The target is TsaB, the dimerization subunit of the tRNA threonylcarbamoyltransferase complex, from the Terrabacteria group: MRILAIETATSLGSVALLQDGDPVAVITEFVPRRHLEWLAPALRQLLETTGWTVAQVEAVAVSTGPGSFTSLRIGIATAITWARAKGIPAAGVPTLDAVALGTHAAGLVCAMLDVRRGEVAGALYTRDGSIHRIMDDIVGPVAHVVERLPAGPLTFSGDALARYADAVTAMRPDAVLAPRAQWSPTAVSVGRLGWDRLARGEQDDLYRLWPIYARAPVDQA

The starting binder is a nanobody, numbered sequentially along its chain: DVQLVESGGGLVQAGGSLRLSCAASGFTFSLNDMYWGRQAPGKGREWVSGINLFGTFTAYASSVKGRFTISRDNAKNTLYLQMNNLKPEDTALYYCVKERVDDDYYVPGEPPSYYWGQGTQVTVSS

Computed backbone of the complex, before any changes:
Amino acid sequence: MRILAIETATSLGSVALLQDGDPVAVITEFVPRRHLEWLAPALRQLLETTGWTVAQVEAVAVSTGPGSFTSLRIGIATAITWARAKGIPAAGVPTLDAVALGTHAAGLVCAMLDVRRGEVAGALYTRDGSIHRIMDDIVGPVAHVVERLPAGPLTFSGDALARYADAVTAMRPDAVLAPRAQWSPTAVSVGRLGWDRLARGEQDDLYRLWPIYARAPVDQA
Amino acid sequence: DVQLVESGGGLVQAGGSLRLSCAASGFTFSLNDMYWGRQAPGKGREWVSGINLFGTFTAYASSVKGRFTISRDNAKNTLYLQMNNLKPEDTALYYCVKERVDDDYYVPGEPPSYYWGQGTQVTVSS
């Protein structure tokens, strides 16, 4: 299965092509506030580099949040427009799941993103060759997220560590911090997680990937 | 300053048509999903239609589906609502609506809030 993956939740934009869950090509760039003008050229370059045509893409995977509002909307809108135009399935991937998969640690992993204004979004996973989510996303001050985590060995990852690493280690002196290179969600991880779902026969309703409208007073069920 | 200025309302006979426009300013229009809402006399506000930032996904209230068409022109920062086969029950103040999200971050599951324009009156006579 040939998958196009789009990850635009942070200032580090990422797109990838995967074949049967394995990355074939990836473009990652620091594109703060430039995702709209970056994304289409990046996708074109990705296809040119691999020699894949648009018709050879069989599914789309996209990160769904948490994330920067504008950049995430651009990525989601691109993914669902592509999926509808080509009549192919799409799979949404929670952003923290992609951070956790990209964190090369066994055991318990807490993925945390800086969601600005003194808050983080965090979630807990077991990692044993693959990831398994243990709790829903918690949003709040870093202390609020960390105090809800179980005792014992724990690896922290995600871009929240850029601001909050000292606070985390003060609260948990035995915490392991993932290397900075592993903090950002990537399209490779989004594509792998999307492929896992698609291989099980799962896919998302494209209107449900457009989440703001699903909660409007207009019932789309 | 977010500004949403509706126009194109008026008095029309049942079965007629109107085209509403919304001139948007004070934000990057092409990066925002947009909506139409309405408020009939003595009733609460209701959603009419929505359109994503690219204009590629649209949705409609069941009461207007098949009669109304939402569209946008990102080069002109303008949202449109084409209203055909109008009925007296379509009589309302029609609003251009923008979702308000924290400027920097989106967290799934948080309830939305909205900016509403001043509205344009549509009156459909029998």

Nothing here has been measured; every structure and every effect on binding is a model's prediction.

The binder's F57, in CDR2, rests against the target's I80, R84, L206, Y207 and W210. Would F57Y hurt how this binder sticks? Yes, it is predicted to hurt badly. The tyrosine loses L206, and the binder's T58 loses its backbone hydrogen bond to Y207. The added hydroxyl probably fits poorly in this largely hydrophobic pocket.

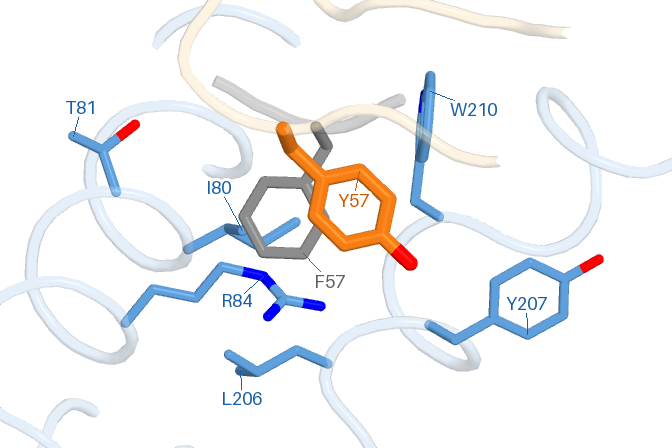
F57Y, with the old side chain gray and the new one orange, among target residues in blue, including I80, L206, Y207 and W210. Dashes in these pictures mark polar contacts in a single prediction; only those that persist from model to model count as bonds in the text.

The binder's E110, in CDR3, has no steady contact with the target. Tighter or looser binding after E110Q? Neither, really, the model says. The glutamine only grazes the target's V139, apparently too little to matter, and the starting design stays.

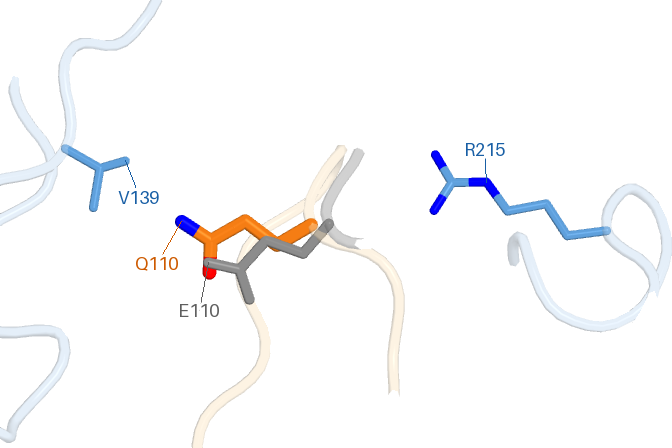
E110Q near the target's V139 and R215.

Now take L31D, Y35F and T56V. The binder's L31, in CDR1, touches the target's L36, T70 and I74; Y35 touches I212; and T56 hydrogen-bonds to T81 and R84. Does this variant at least match the best design so far? No, it is predicted to fall short. F35 keeps I212, but D31 gives up the leucine's packing, and V56 cannot hydrogen-bond to T81. Either loss could contribute.

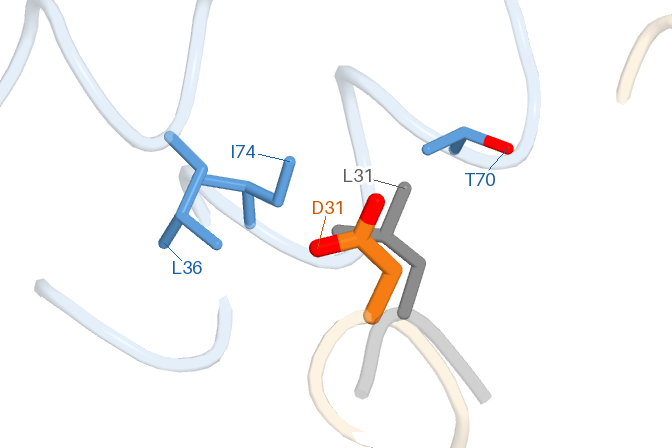
L31D beside the target's L36, T70 and I74.

The binder's Y35 lies on the target's I212, F57 fills its pocket, and P112 and Y114 brush R215 and A216. Would Y35V, F57G, P112N and Y114F together hurt? Yes, severely, by the prediction, and the binder can no longer be placed with confidence. Emptying the pocket is a plausible cause, though this round cannot separate the replacements.

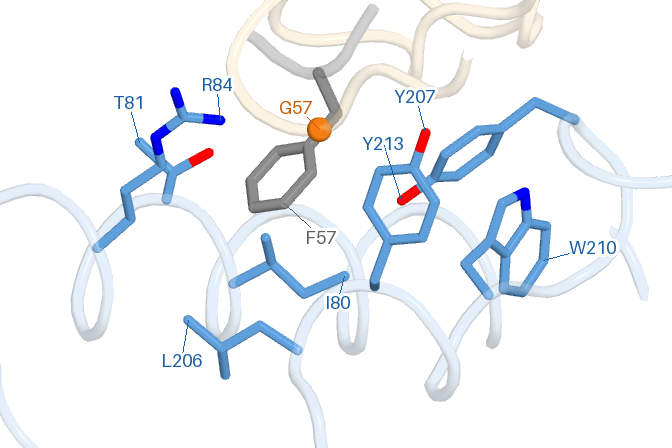
F57G among the target's I80, R84, L206, Y207 and W210.

Consider L31F, Y35K, V101G and P108N. The binder's L31 and Y35 sit as before, while V101 touches the target's F69 and P108 touches G65 and P66. Tighter or looser? About the same, as modelled, so none is kept. G101 and N108 lose those contacts, but F31 retains L36 and K35 reaches both I212 and A214. Gains and losses may cancel.

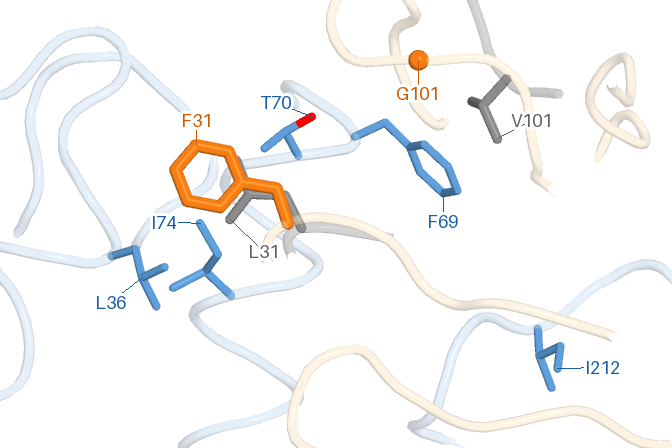
L31F and V101G with the target's L36, F69, T70 and I74.

Next come N32F, F57V and D104Q. The binder's N32 grazes the target's F69, D104 pairs with F69 backbone to backbone, and F57 occupies the pocket. Is this at least as good as the best design so far? No, its predicted binding falls far short. F32 settles on F69 and Q104 keeps the backbone bond, but the binder shifts, and V57 touches only I212. Valine may be too short to anchor the pocket.

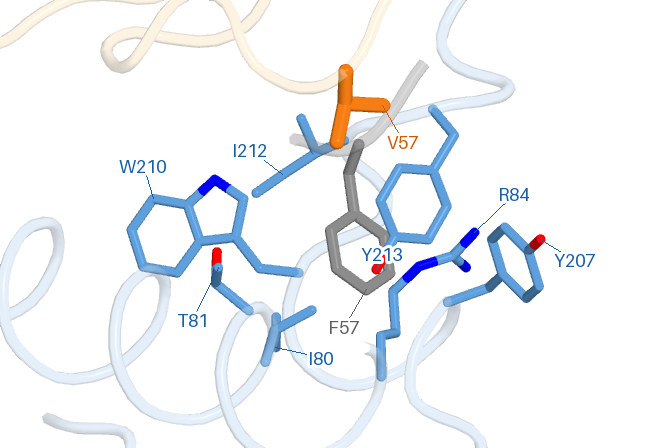
F57V with the target's I80, Y207, W210 and I212.

The binder's Y105 lies along the target's G67, S68 and D114 to R116, hydrogen-bonding to the backbone of D114; Y35 and D104 meet I212 and F69. Would Y35D, D104S and Y105E hurt? Yes, a large loss is predicted. With no reliable placement, there are no new contacts to read. Perhaps putting charges where two rings were packed costs too much, since carboxylates give up water reluctantly.

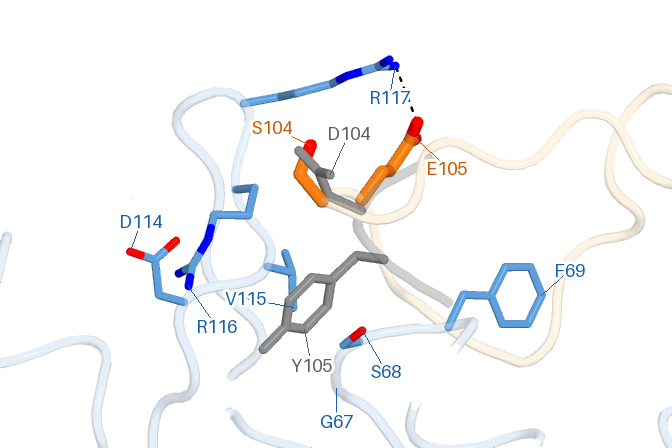
Y105E and D104S near the target's G67, S68, F69, V115 and R116.

Try D104Y, V107I and E110R, all in CDR3. The binder's D104 has its backbone bond to the target's F69, V107 touches P66, and E110 is free. Tighter or looser? Tighter, the model predicts, and all three are carried forward. R110 forms a salt bridge with the target's E119, I107 nestles against V115 and V139, and Y104 only skims F69 and R117. Glutamine at 110 makes little difference, so the positive charge may matter, though the isoleucine could equally explain the gain.

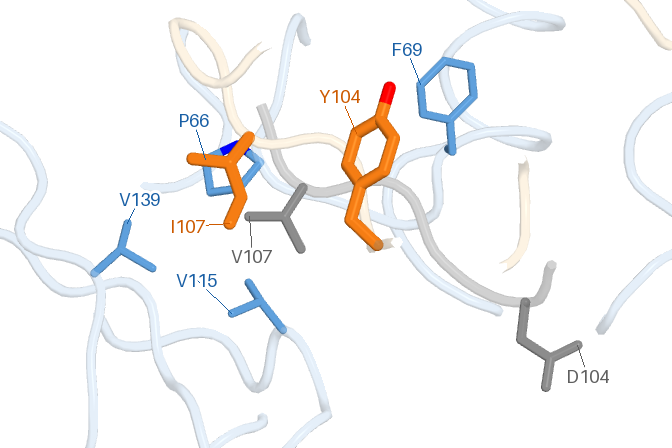
D104Y and V107I, with the old binder laid onto the new pose, near the target's P66, F69, V115 and V139.

In this design, the binder's D33 forms a salt bridge with the target's R73, Y105 hydrogen-bonds to R116, and P108 rests on G65 and P66. Does a variant with D33E, Y105F and P108D clear the new bar? No, it is predicted to miss widely, with no dependable binding position. A longer acid, a missing hydroxyl or a charge in place of rigid proline could each be responsible.

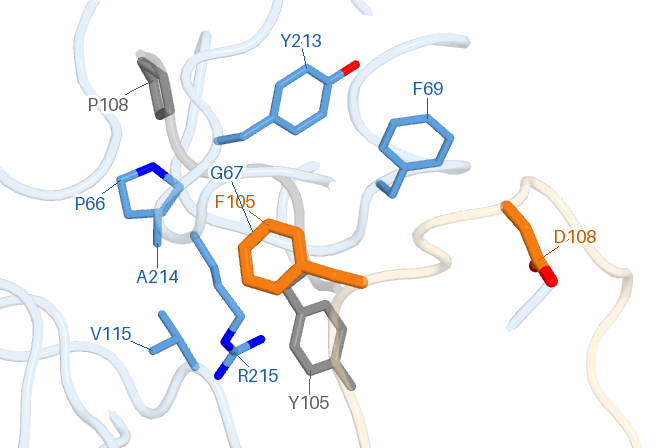
Y105F and P108D near the target's P66, G67, F69 and V115.

The binder's L31 now touches the target's L36 and R73, P112 touches F69, F57 is in its pocket, and P108 is on G65 and P66. Would L31G, F57L, P108F and P112F hurt? Yes, they are expected to hurt greatly. L57 still reaches most of the pocket and F112 keeps F69, but G31 makes only faint contact and F108 has no steady partner. Packing lost at several places probably adds up.

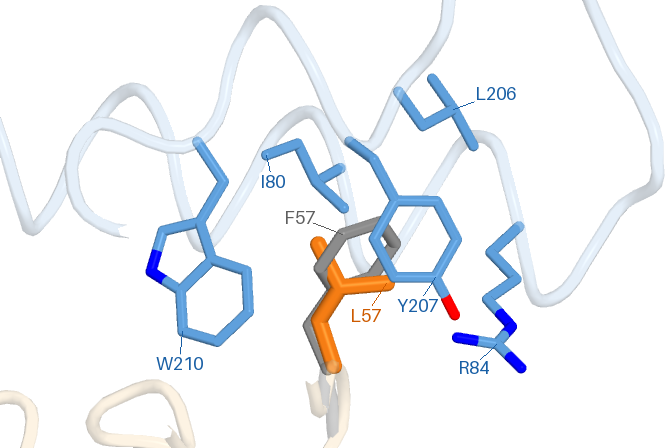
F57L among the target's I80, R84, L206, Y207 and W210.

The binder's F54, in CDR2, lies against the target's helical residues L36, A77 and T78. Tighter or looser after F54L? Tighter, as computed, and it is kept. The leucine retains only A77, yet the binder's T56 regains a backbone hydrogen bond to R84, and F57 regains W210. A smaller side chain may let the rest of the loop seat better.

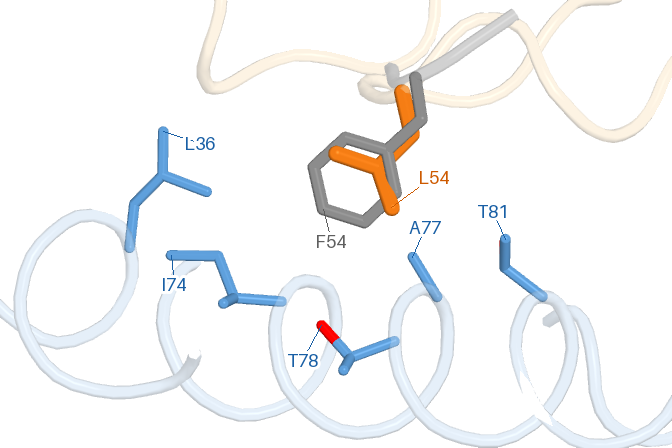
F54L beside the target's L36, A77 and T78.

Now consider L31E, D102E, Y104D and Y105I. The binder's L31 touches the target's L36, T70 and I74; D102 has a backbone hydrogen bond to R117; Y104 lies on F69; and Y105 spans G67, S68, V115 and R116. Does this match the best design so far? Yes, it is predicted to surpass it, and all four are kept.

The restored D104 hydrogen-bonds to the target's S68, T70 and the backbone of F69, while E102 forms a salt bridge with R117. E31 preserves the leucine's packing, perhaps because glutamate has a longer carbon stem than the aspartate tried earlier, and I105 holds V115 and R116. The new polar contacts are a likely reason, but no replacement is tested alone.

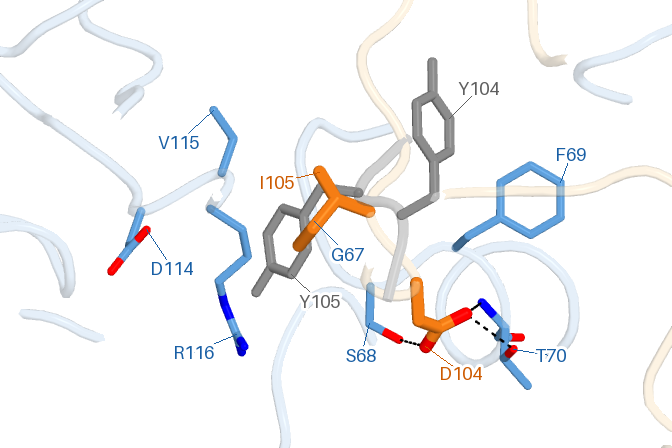
Y105I and Y104D with the target's S68, F69, T70, V115 and R116.

In CDR2, the binder's G50 grazes the target's W210, N52 rests on it, and F57 fills the adjoining pocket. Would G50Y, N52M and F57W hurt? Yes, they should, according to the model. Y50 hydrogen-bonds to the target's R73 and M52 meets A77, but W57 touches only Y207 and I212, and the binder's E99 loses a salt bridge to R73. The added bulk probably crowds this surface.

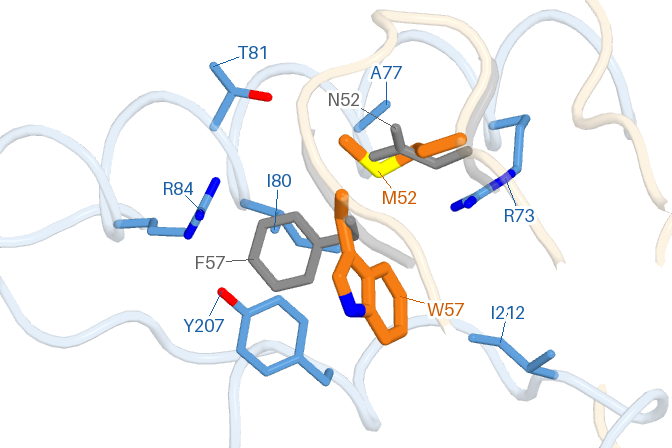
F57W and N52M with the target's R73, A77, I80, Y207 and I212.

Take N52Q, D103F and D104N. The binder's N52 rests on the target's W210, D103 forms a salt bridge with R117, and D104 grips S68 to T70. Tighter or looser? Looser, in the prediction. Q52 keeps W210 and adds A77, but F103 loses the salt bridge, and N104 keeps its hydrogen bonds while losing its packing. Removing two negative charges near the target's arginines is a plausible cost.

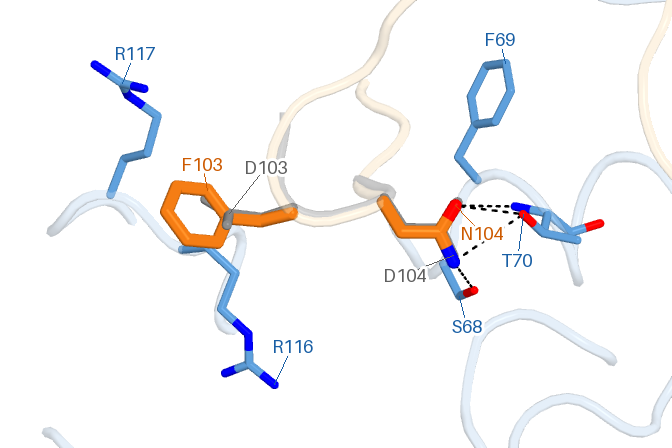
D104N and D103F with the target's S68, F69, T70, R116 and R117.

The best design overall carries L31E, F54L, D102E, Y105I, V107I and E110R, with position 104 back at aspartate. It has a confidently modelled interface and is predicted to bind far better than the start: DVQLVESGGGLVQAGGSLRLSCAASGFTFSENDMYWGRQAPGKGREWVSGINLLGTFTAYASSVKGRFTISRDNAKNTLYLQMNNLKPEDTALYYCVKERVEDDIYIPGRPPSYYWGQGTQVTVSS

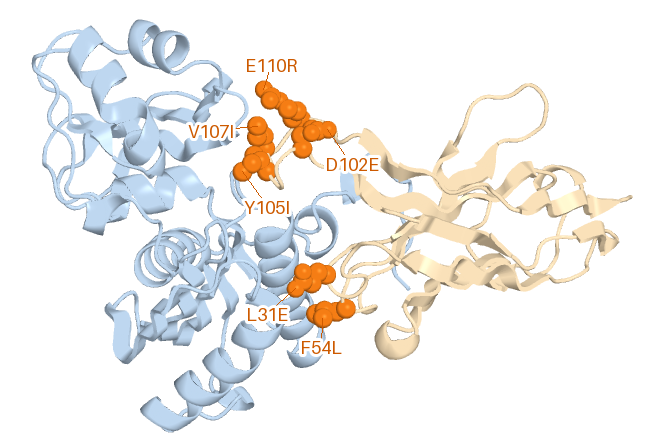
The whole final complex, with the target pale blue, the binder pale orange and the side chains that differ from the start as orange spheres.

So what does this target want? In CDR2, the predictions favor phenylalanine at binder position 57, in the target's pocket of I80, R84, L206, Y207 and W210, with leucine rather than phenylalanine at 54. In CDR3, they favor a combination of matched charges and hydrophobic packing: acids at 102 and 103 facing the target's R117, arginine at 110 facing E119, aspartate at 104 against S68 to T70, and isoleucines at 105 and 107 on V115. The favored design also pairs the binder's D33 and E99 with the target's R73, lays E31 on L36, T70 and I74, and keeps Y106, never varied, against F69 and L72.

The predictions most clearly disfavor tyrosine at 57, and every other replacement there belongs to a losing variant too. With less certainty, since these changes come in groups, they also argue against extra bulk at 50 and 52, acids at 35, 105 or 108, and stripping the negative charge from 103 and 104.